# A helical minibinder against a fungal profilin

The target, profilin from Dothideomycetes: MSWQAYVDQSLVGTGNIDKALICDVNGQTTWASSPDFSLTAAEMSAIAASFNDKSETKAVIANGVKVNGDKYMTIESTDDSLKAKKGKEGIVAYKTTQALLIAHHPDSIQTPNAFNSVVELGEYLKKVGY

The starting binder, 83 residues long: QSFEEWMLGLFALIFAVAFQYARQKGLSPKQRNELMEGLHAKAEKNAKTPEGRRRFLEELEKKFGNVSPELRAQFEELKKEAN

Computed backbone of the complex, before any changes:
């Protein structure tokens, strides 16, 4: 019962996310993921690096992000979050103290709703030391 | 290590219980968070010993074990690991 329960129950189980992944905060090692939702270390670390990117135009804004082999256009990037779109589908990411949460939402779900679900878990993880 | 892993699983269970139960019962976010805080407080008080862990999980399962099949499976797994 470890990180897989968070992915399956606390992210996908919300109904706002169809696939999700939790990795370390630097994007190096996947702790748990949904079936058919597999990011490379390069994909995860590009998202992790975006949180510390101080350049005038962040790399993820300029180039988008690659997630599970697909390219998404970044629409928002902050010190602890990222939102990216491919048509009506989207990717939302949120960093905590030790973890990086990455989730996909289908075209039937609005990006803010998926993001809120990720933030709810992310804030909980921060509270319990992750 | 196994205690830390058990606590991580317990925290996952508490989160899942609070959110799924609140969705089923139509609780507000404030009510859900109060439920979650209460469960954490009970866990802190009771989870220090193997007997406390088992008793706490049994009480939770009695109230929340039928919210979903996935939650029931989480309860069973954590009970096996409580020792």
């Amino acid at each position: 019962m470890s990180w897989q329960a968070y992915v399956d129950q606390s992210l996908v189980g919300t109904g706002n996310i169809d696939k999700a992944l939790i990795c370390d905060v630097n994007g190096q090692t996947t702790w748990a993921s949904s079936p058919d939702f597999s990011l490379t270390a390069a994909e995860m670390s590009a998202i992790a690096a975006s949180f510390n990117d101080k350049s005038e135009t962040k790399a993820v804004i300029a180039n988008g992000v690659k997630v599970n082999g697909d390219k998404y256009m970044t629409i928002e990037s902050t010190d602890d979050s990222l939102k990216a779109k491919k048509g009506k589908e989207g990717i939302v990411a949120y960093k905590t103290t030790q973890a990086l949460l990455i989730a996909h939402h289908p075209d039937s779900i609005q990006t803010p709703n998926a993001f809120n679900s990720v933030v709810e878990l992310g804030e909980y993880l921060k509270k319990v030391g992750y | 290590q196994s205690f830390e892993e058990w606590m991580l699983g317990l925290f996952a269970l508490i989160f899942a219980v609070a959110f799924q139960y609140a969705r089923q019962k139509g609780l507000s976010p404030k009510q859900r968070n109060e439920l979650m805080e209460g469960l954490h407080a009970k866990a802190e008080k009771n989870a220090k010993t193997p007997e406390g862990r088992r008793r706490f999980l049994e009480e939770l399962e009695k109230k929340f074990g039928n919210v979903s099949p996935e939650l029931r499976a989480q309860f069973e797994e954590l009970k096996k690991e409580a020792n």

The site combines the target's amino-terminal segment (Met1 to Thr14) with its carboxy-terminal segment (Glu120 to Tyr130). It offers the aromatic rings of target Trp3, Tyr6, Tyr124 and Tyr130, along with the charge of Glu120. The binder lays helix 1 across both segments, while helix 2 meets target Glu120 and Tyr124 and helix 4 meets target Met1 and Gln9.

All structures and outcomes here are computational predictions, and real binding may differ. Each mutant is made from the running best, initially the starting binder, and compared with it. Residues belong to the binder unless assigned to the target.

## The contact helices and their edges

Arg32Asn/His40Trp/Glu77Tyr is expected to reduce affinity sharply. In the starting binder, Arg32 forms a salt bridge with target Glu120, His40 hydrogen-bonds to target Tyr124, and Glu77 hydrogen-bonds to the backbone of target Met1. The mutant has no reliable placement on the target. Disturbing these polar links together may be responsible, but no single substitution can be blamed.

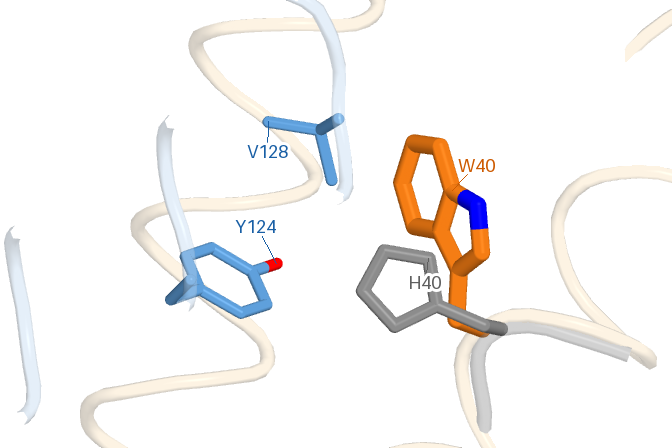
His40Trp near target Tyr124 and Val128, with the mutant laid onto the earlier pose; the old side chain is gray, the new one orange and target residues blue. Here and below, any dashes link polar atoms that lie close in one sampled model; the text follows the consensus of the predictions, so the two can differ.

Ala12Ile ranks far lower. Ala12 rests against target Tyr6 and hydrogen-bonds to it through the backbone, whereas the mutant settles into no trustworthy pose. A larger, branched side chain may be hard to accommodate in these particular surroundings.

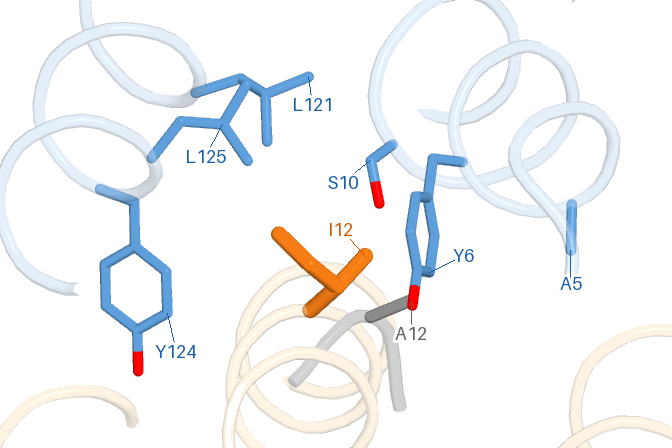
Ala12Ile with target Ala5, Tyr6, Ser10 and Tyr124.

For Arg23Tyr/Glu37Gly/Leu78Phe, predicted affinity is much lower, and the binder's position is again uncertain. The original residues only graze the target: Arg23 at its Gly13 and Thr14, Glu37 at its Lys127, and Leu78 at its Met1. Such light contacts do not explain the drop, although glycine could destabilize helix 2.

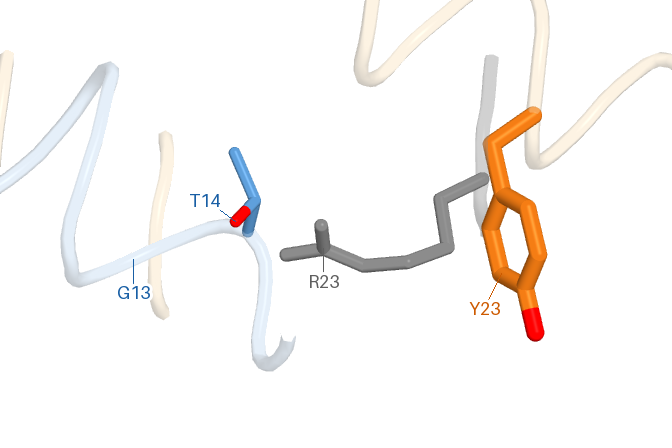
Arg23Tyr beside target Gly13 and Thr14.

Pro29Arg/Gln74Met is expected to enhance affinity greatly and becomes the running best. Pro29 makes no lasting contact, but Arg29 joins Arg32 in pairing with target Glu120. On helix 4, Gln74 only brushes target Ala5 and Gln9, while Met74 lies against target Met1 and Gln9. The added charge pairing and nonpolar contact plausibly outweigh a lost hydrogen bond from Gln20 to target Gln9, though their shares cannot be separated.

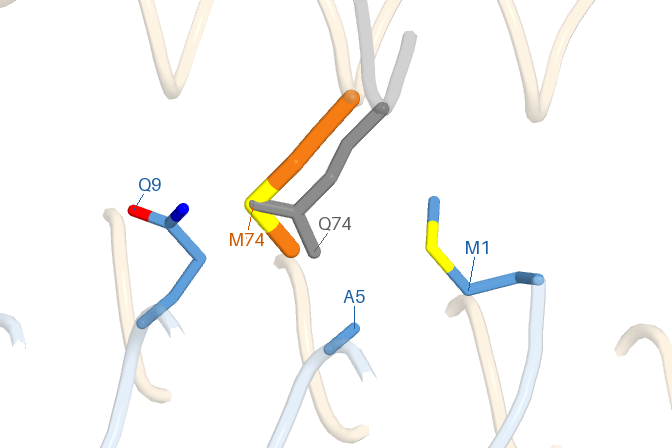
Gln74Met with target Met1, Ala5 and Gln9.

## Helix 1 and the target's aromatic surface

Leu8Phe/Ala12Ile/Ala41Asp ranks much lower. Phe8 keeps the leucine's packing against target Trp3, Tyr6 and Tyr130 and adds target Ser2. Ile12 extends from target Tyr6 to target Met1, Ser2 and Ala5, while position 41 stays out of contact. Both backbone hydrogen bonds from positions 8 and 12 to target Tyr6 disappear, but the contacts do not establish that as the cause.

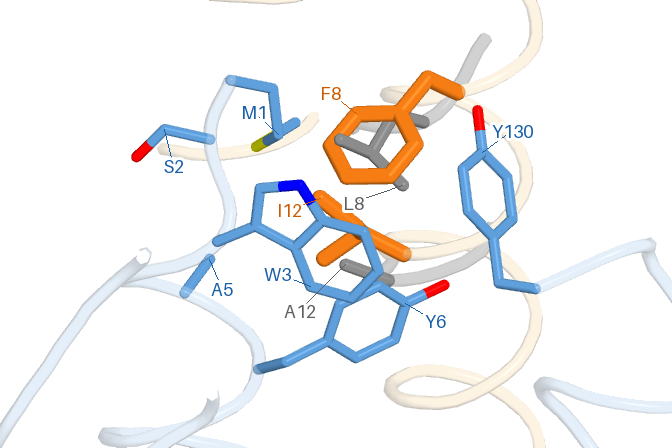
Leu8Phe/Ala12Ile with target Met1, Ser2, Trp3, Ala5, Tyr6 and Tyr130.

Phe11His leaves predicted affinity essentially unchanged and is not kept. Like phenylalanine, histidine lies against target Tyr124 and Val128 and retains the backbone hydrogen bond to that tyrosine. Leu8 loses its hold on target Tyr6, apparently at little net cost.

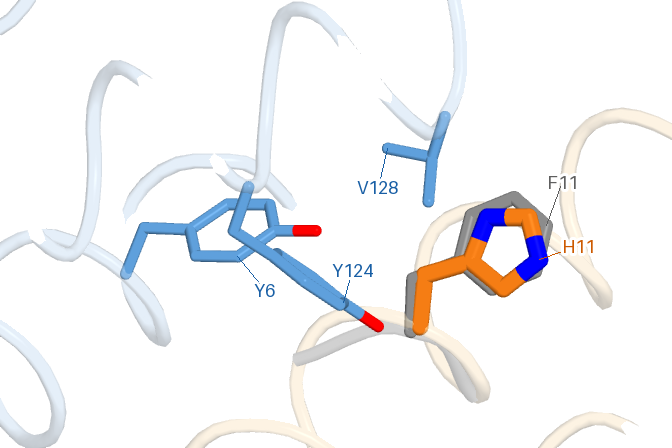
Phe11His with target Tyr6, Tyr124 and Val128.

Ala12Gly/Arg29Leu/Leu78Tyr is expected to reduce affinity substantially. Gly12 keeps the backbone hydrogen bond to target Tyr6 but has no side chain to press against the ring. Leu29 cannot form the salt bridge with target Glu120, and Tyr78 merely takes over the leucine's contact with target Met1. Links from Glu37 to target Lys127 and from His40 to target Tyr124 also vanish. Together these losses probably outweigh new contacts with target Met1 and Thr14.

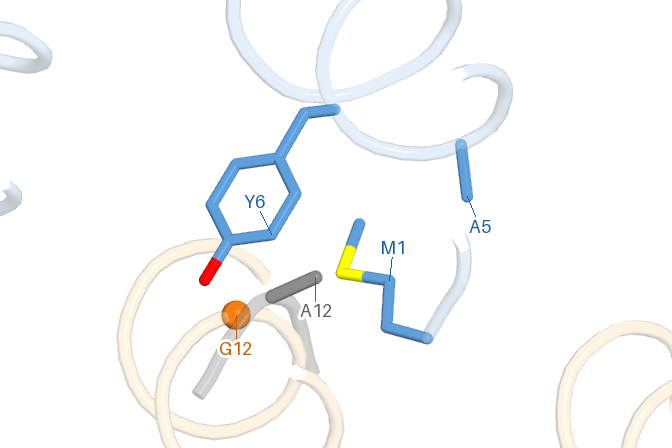
Ala12Gly with target Met1, Ala5 and Tyr6.

With Leu8Phe/Phe11Gln/Glu77Arg the ranking hardly moves, so the running best stands. Phe8 gains target Ser2 but loses the backbone hydrogen bond to target Tyr6. Gln11 preserves the contacts with target Tyr124 and Val128, suggesting that this position need not be aromatic. Arg77 still touches target Met1 without the glutamate's hydrogen bond, and Gln20 regains its bond to target Gln9. The gains and losses may simply cancel.

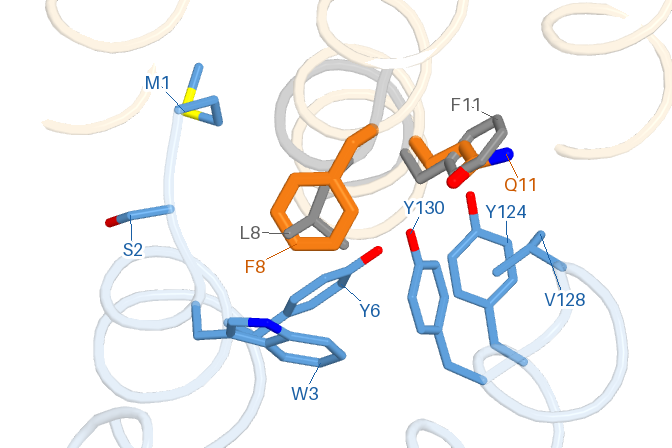
Leu8Phe/Phe11Gln with target Trp3, Tyr6, Tyr124, Val128 and Tyr130.

Predicted affinity is far lower for Glu5Asn/Phe15Arg/Phe19Leu. Phe15 spans target Ser10, Glu120, Leu121 and Tyr124; arginine hydrogen-bonds to the serine and still meets the leucine and tyrosine, but puts a charge in a largely nonpolar setting. Position 19 shifts from target Glu120 to Thr14, position 5 remains marginal, and His40 loses its hydrogen bond to target Tyr124. Removal of the central Phe15 ring is a likely cause, though it is not tested alone.

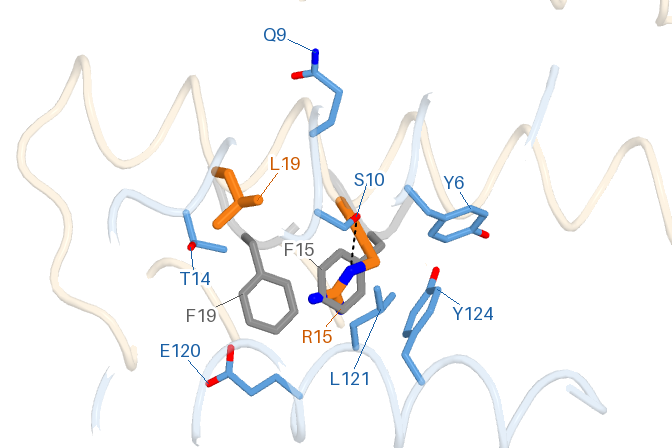
Phe15Arg/Phe19Leu with target Ser10, Thr14, Glu120, Leu121 and Tyr124.

Leu8Phe/Phe11His also ranks far lower. Phe8 retains all the leucine's partners and adds target Ser2, while His11 preserves the contacts with target Tyr124 and Val128. The contacts leave the decline unexplained. Since Phe11His alone is neutral, Phe8 appears to suit this particular background poorly.

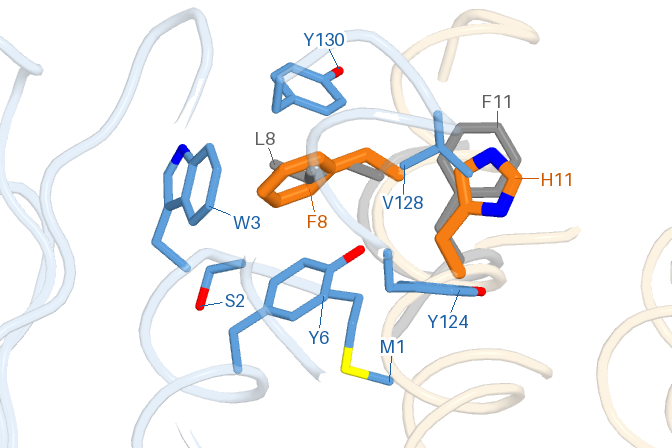
Leu8Phe/Phe11His with target Ser2, Trp3, Tyr6, Tyr124, Val128 and Tyr130.

Phe19Met is expected to enhance affinity and is carried forward. Phe19 lies against target Glu120, whereas Met19 has no persistent partner, so the gain does not come from an evident new contact. One possibility is that a flexible side chain crowds the carboxylate and its arginine partners less than a rigid ring does.

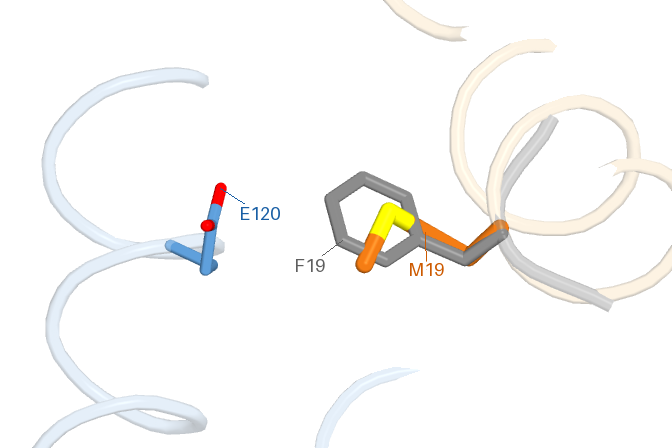
Phe19Met beside target Glu120.

Leu8Phe/Phe11His/Ala12Ile ranks higher and becomes the running best. Phe8 gives up target Tyr6 and sits against target Ser2, Trp3 and Tyr130. Ile12 covers target Met1, Ala5 and Tyr6, His11 keeps the contacts with target Tyr124 and Val128, and Met19 now reaches target Glu120. Neither position 8 nor position 12 retains its backbone hydrogen bond to target Tyr6.

All three substitutions have appeared in mutants that ranked far lower, so their value seems to depend on context. Phe8 and Ile12 may divide the nonpolar surface between them, with His11 or Met19 easing the fit.

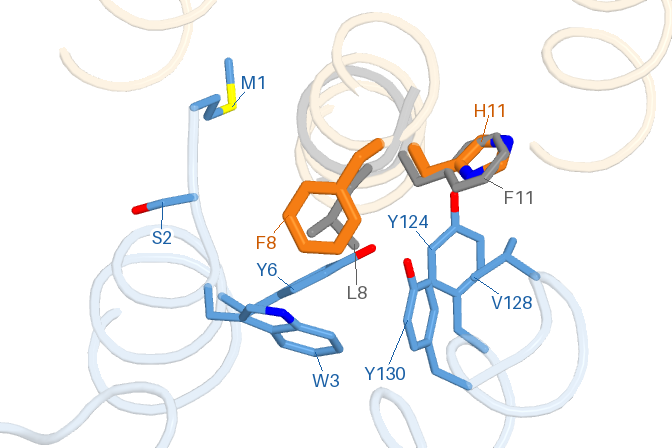
Leu8Phe/Phe11His with target Ser2, Trp3, Tyr124, Val128 and Tyr130.

## The binder's amino terminus and helices 2 to 4

Arg54Lys has no appreciable effect on predicted affinity and is not adopted. This helix 3 position keeps its positive charge, and neither side chain engages the target.

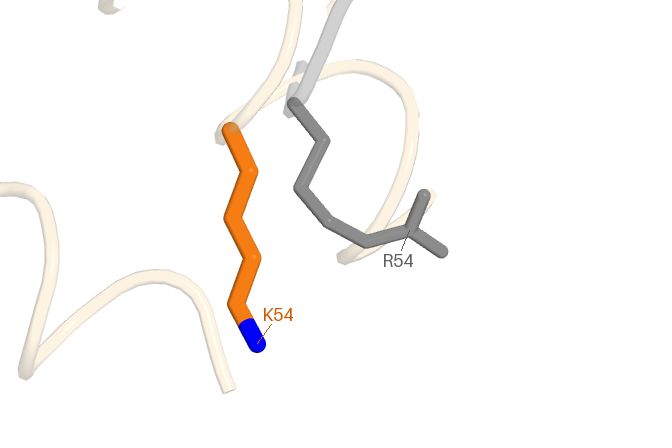
Arg54Lys, with no target residue close enough to be drawn.

Ala41Asp ranks level with the running best, which stays in place. Neither residue holds a contact from this point on helix 2. The result suggests that Asp41 is not the main liability in Leu8Phe/Ala12Ile/Ala41Asp, although the backgrounds differ.

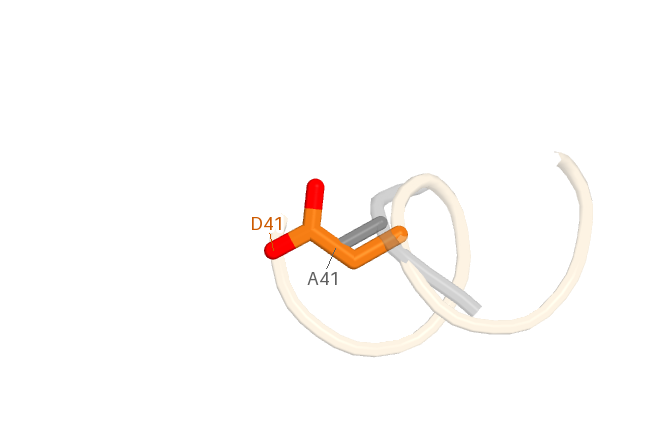
Ala41Asp, with no target residue in range.

Predicted affinity is about the same for Ser2Asn, which is set aside. One small polar residue replaces another in the binder's opening loop, without steady contact in either case.

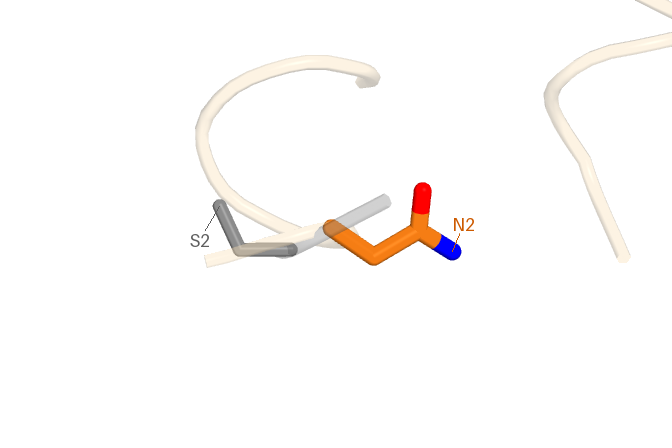
Ser2Asn in the binder, with no target residue nearby to draw.

Arg72Gln makes little difference to the ranking and is likewise dropped. Although helix 4 contributes to the interface, neither side chain here does, which probably makes the charge dispensable.

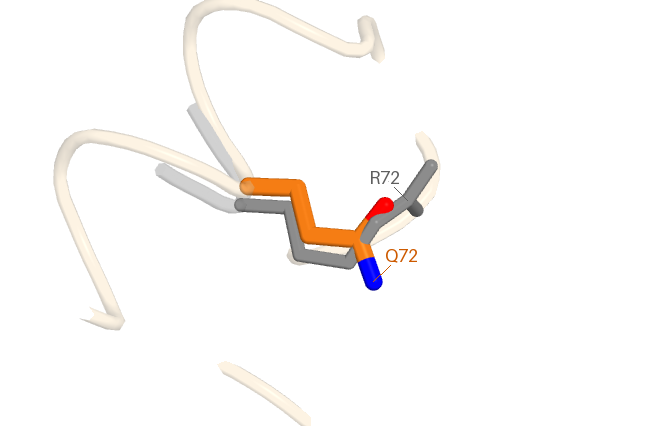
Arg72Gln, with no target residue within drawing distance.

Arg32Met/Glu81Tyr is expected to reduce affinity. Methionine only skims target Glu120, where arginine forms a salt bridge. Tyr81 loses the glutamate's hydrogen bond to the backbone of target Met1 and finds no other partner. A new bond from Arg23 to the backbone of target Gly13 apparently does not compensate.

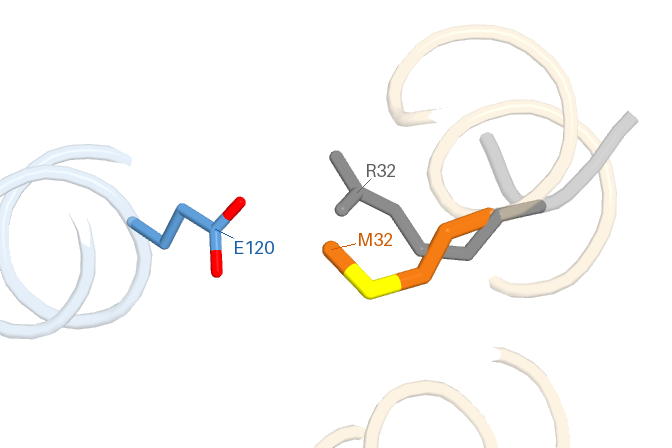
Arg32Met beside target Glu120.

## The center of helix 1

Ile12Met/Phe15Arg ranks far lower, and no dependable pose emerges. It replaces the isoleucine covering target Met1, Ala5 and Tyr6 and the ring bridging target Ser10, Glu120, Leu121 and Tyr124. Both mutants containing Arg15 fare very poorly, which points to that substitution without clearing Met12.

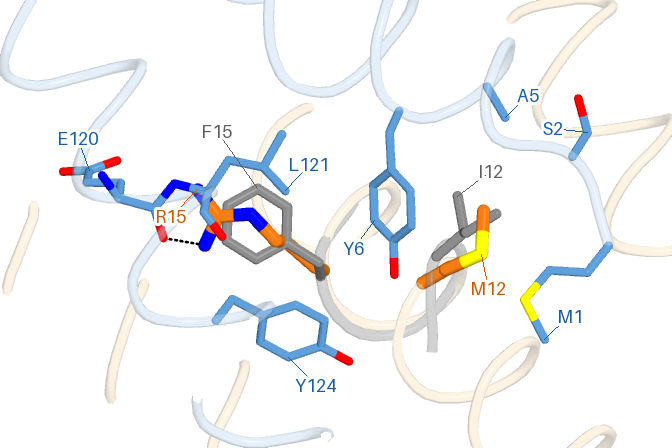
Ile12Met/Phe15Arg with target Met1, Ala5, Tyr6, Glu120, Leu121 and Tyr124.

Phe8Asp/Ile12Val/Glu77Leu is expected to reduce affinity markedly. Asp8 abandons target Ser2 and Trp3 and scarcely reaches target Tyr130, as might be expected of a short, charged residue facing aromatic rings. Val12 keeps target Ala5 and Tyr6 but falls short of target Met1. Leu77 touches that methionine but cannot hydrogen-bond to its backbone, and the bond from Glu81 is lost too. Any of these losses may contribute.

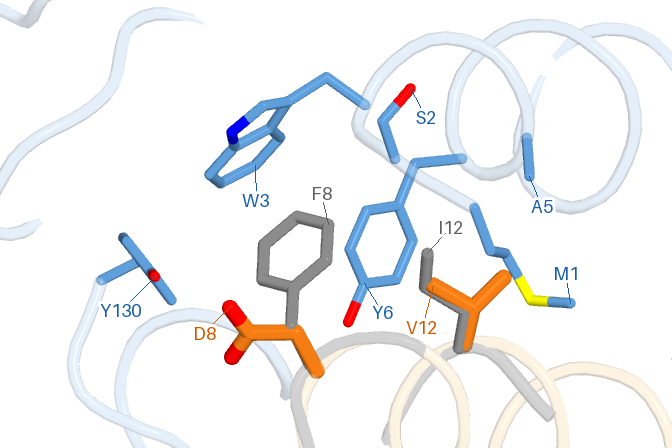
Phe8Asp/Ile12Val with target Met1, Ser2, Trp3, Ala5, Tyr6 and Tyr130.

## The complete interface

The best design overall carries Leu8Phe/Phe11His/Ala12Ile/Phe19Met/Pro29Arg/Gln74Met. It ranks far above the starting binder, and its interface is predicted with confidence.

Its sequence: QSFEEWMFGLHILIFAVAMQYARQKGLSRKQRNELMEGLHAKAEKNAKTPEGRRRFLEELEKKFGNVSPELRAMFEELKKEAN

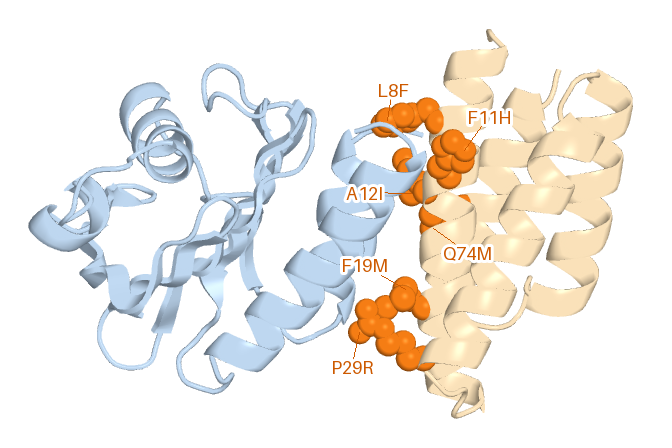
The final complex, with the target pale blue, the binder pale orange and side chains that differ from the start as orange spheres.

The predictions favor a largely nonpolar helix 1 face, with phenylalanine at position 15 against target Leu121 and Tyr124 and a large hydrophobe at position 8 against target Trp3 and Tyr130. Phe8 and Ile12 are favored in the company of His11 and Met19, but cannot be assumed to help elsewhere. Position 11 can accept a polar side chain that preserves the packing against target Tyr124 and Val128, and position 19 prefers methionine to phenylalanine.

Around this core, the favored design pairs Arg29 and Arg32 with target Glu120 and sets Met36 and His40 against target Tyr124. Helix 4 surrounds target Met1 with nonpolar Met74 and Leu78, while Glu77 and Glu81 hydrogen-bond to its backbone. The predictions argue against charged residues at positions 8 and 15, glycine at position 12, and removal of the arginines facing target Glu120, although each is tested only alongside other substitutions. The changes tried singly at positions 2, 41, 54 and 72, which lack target contacts, offer no predicted gain.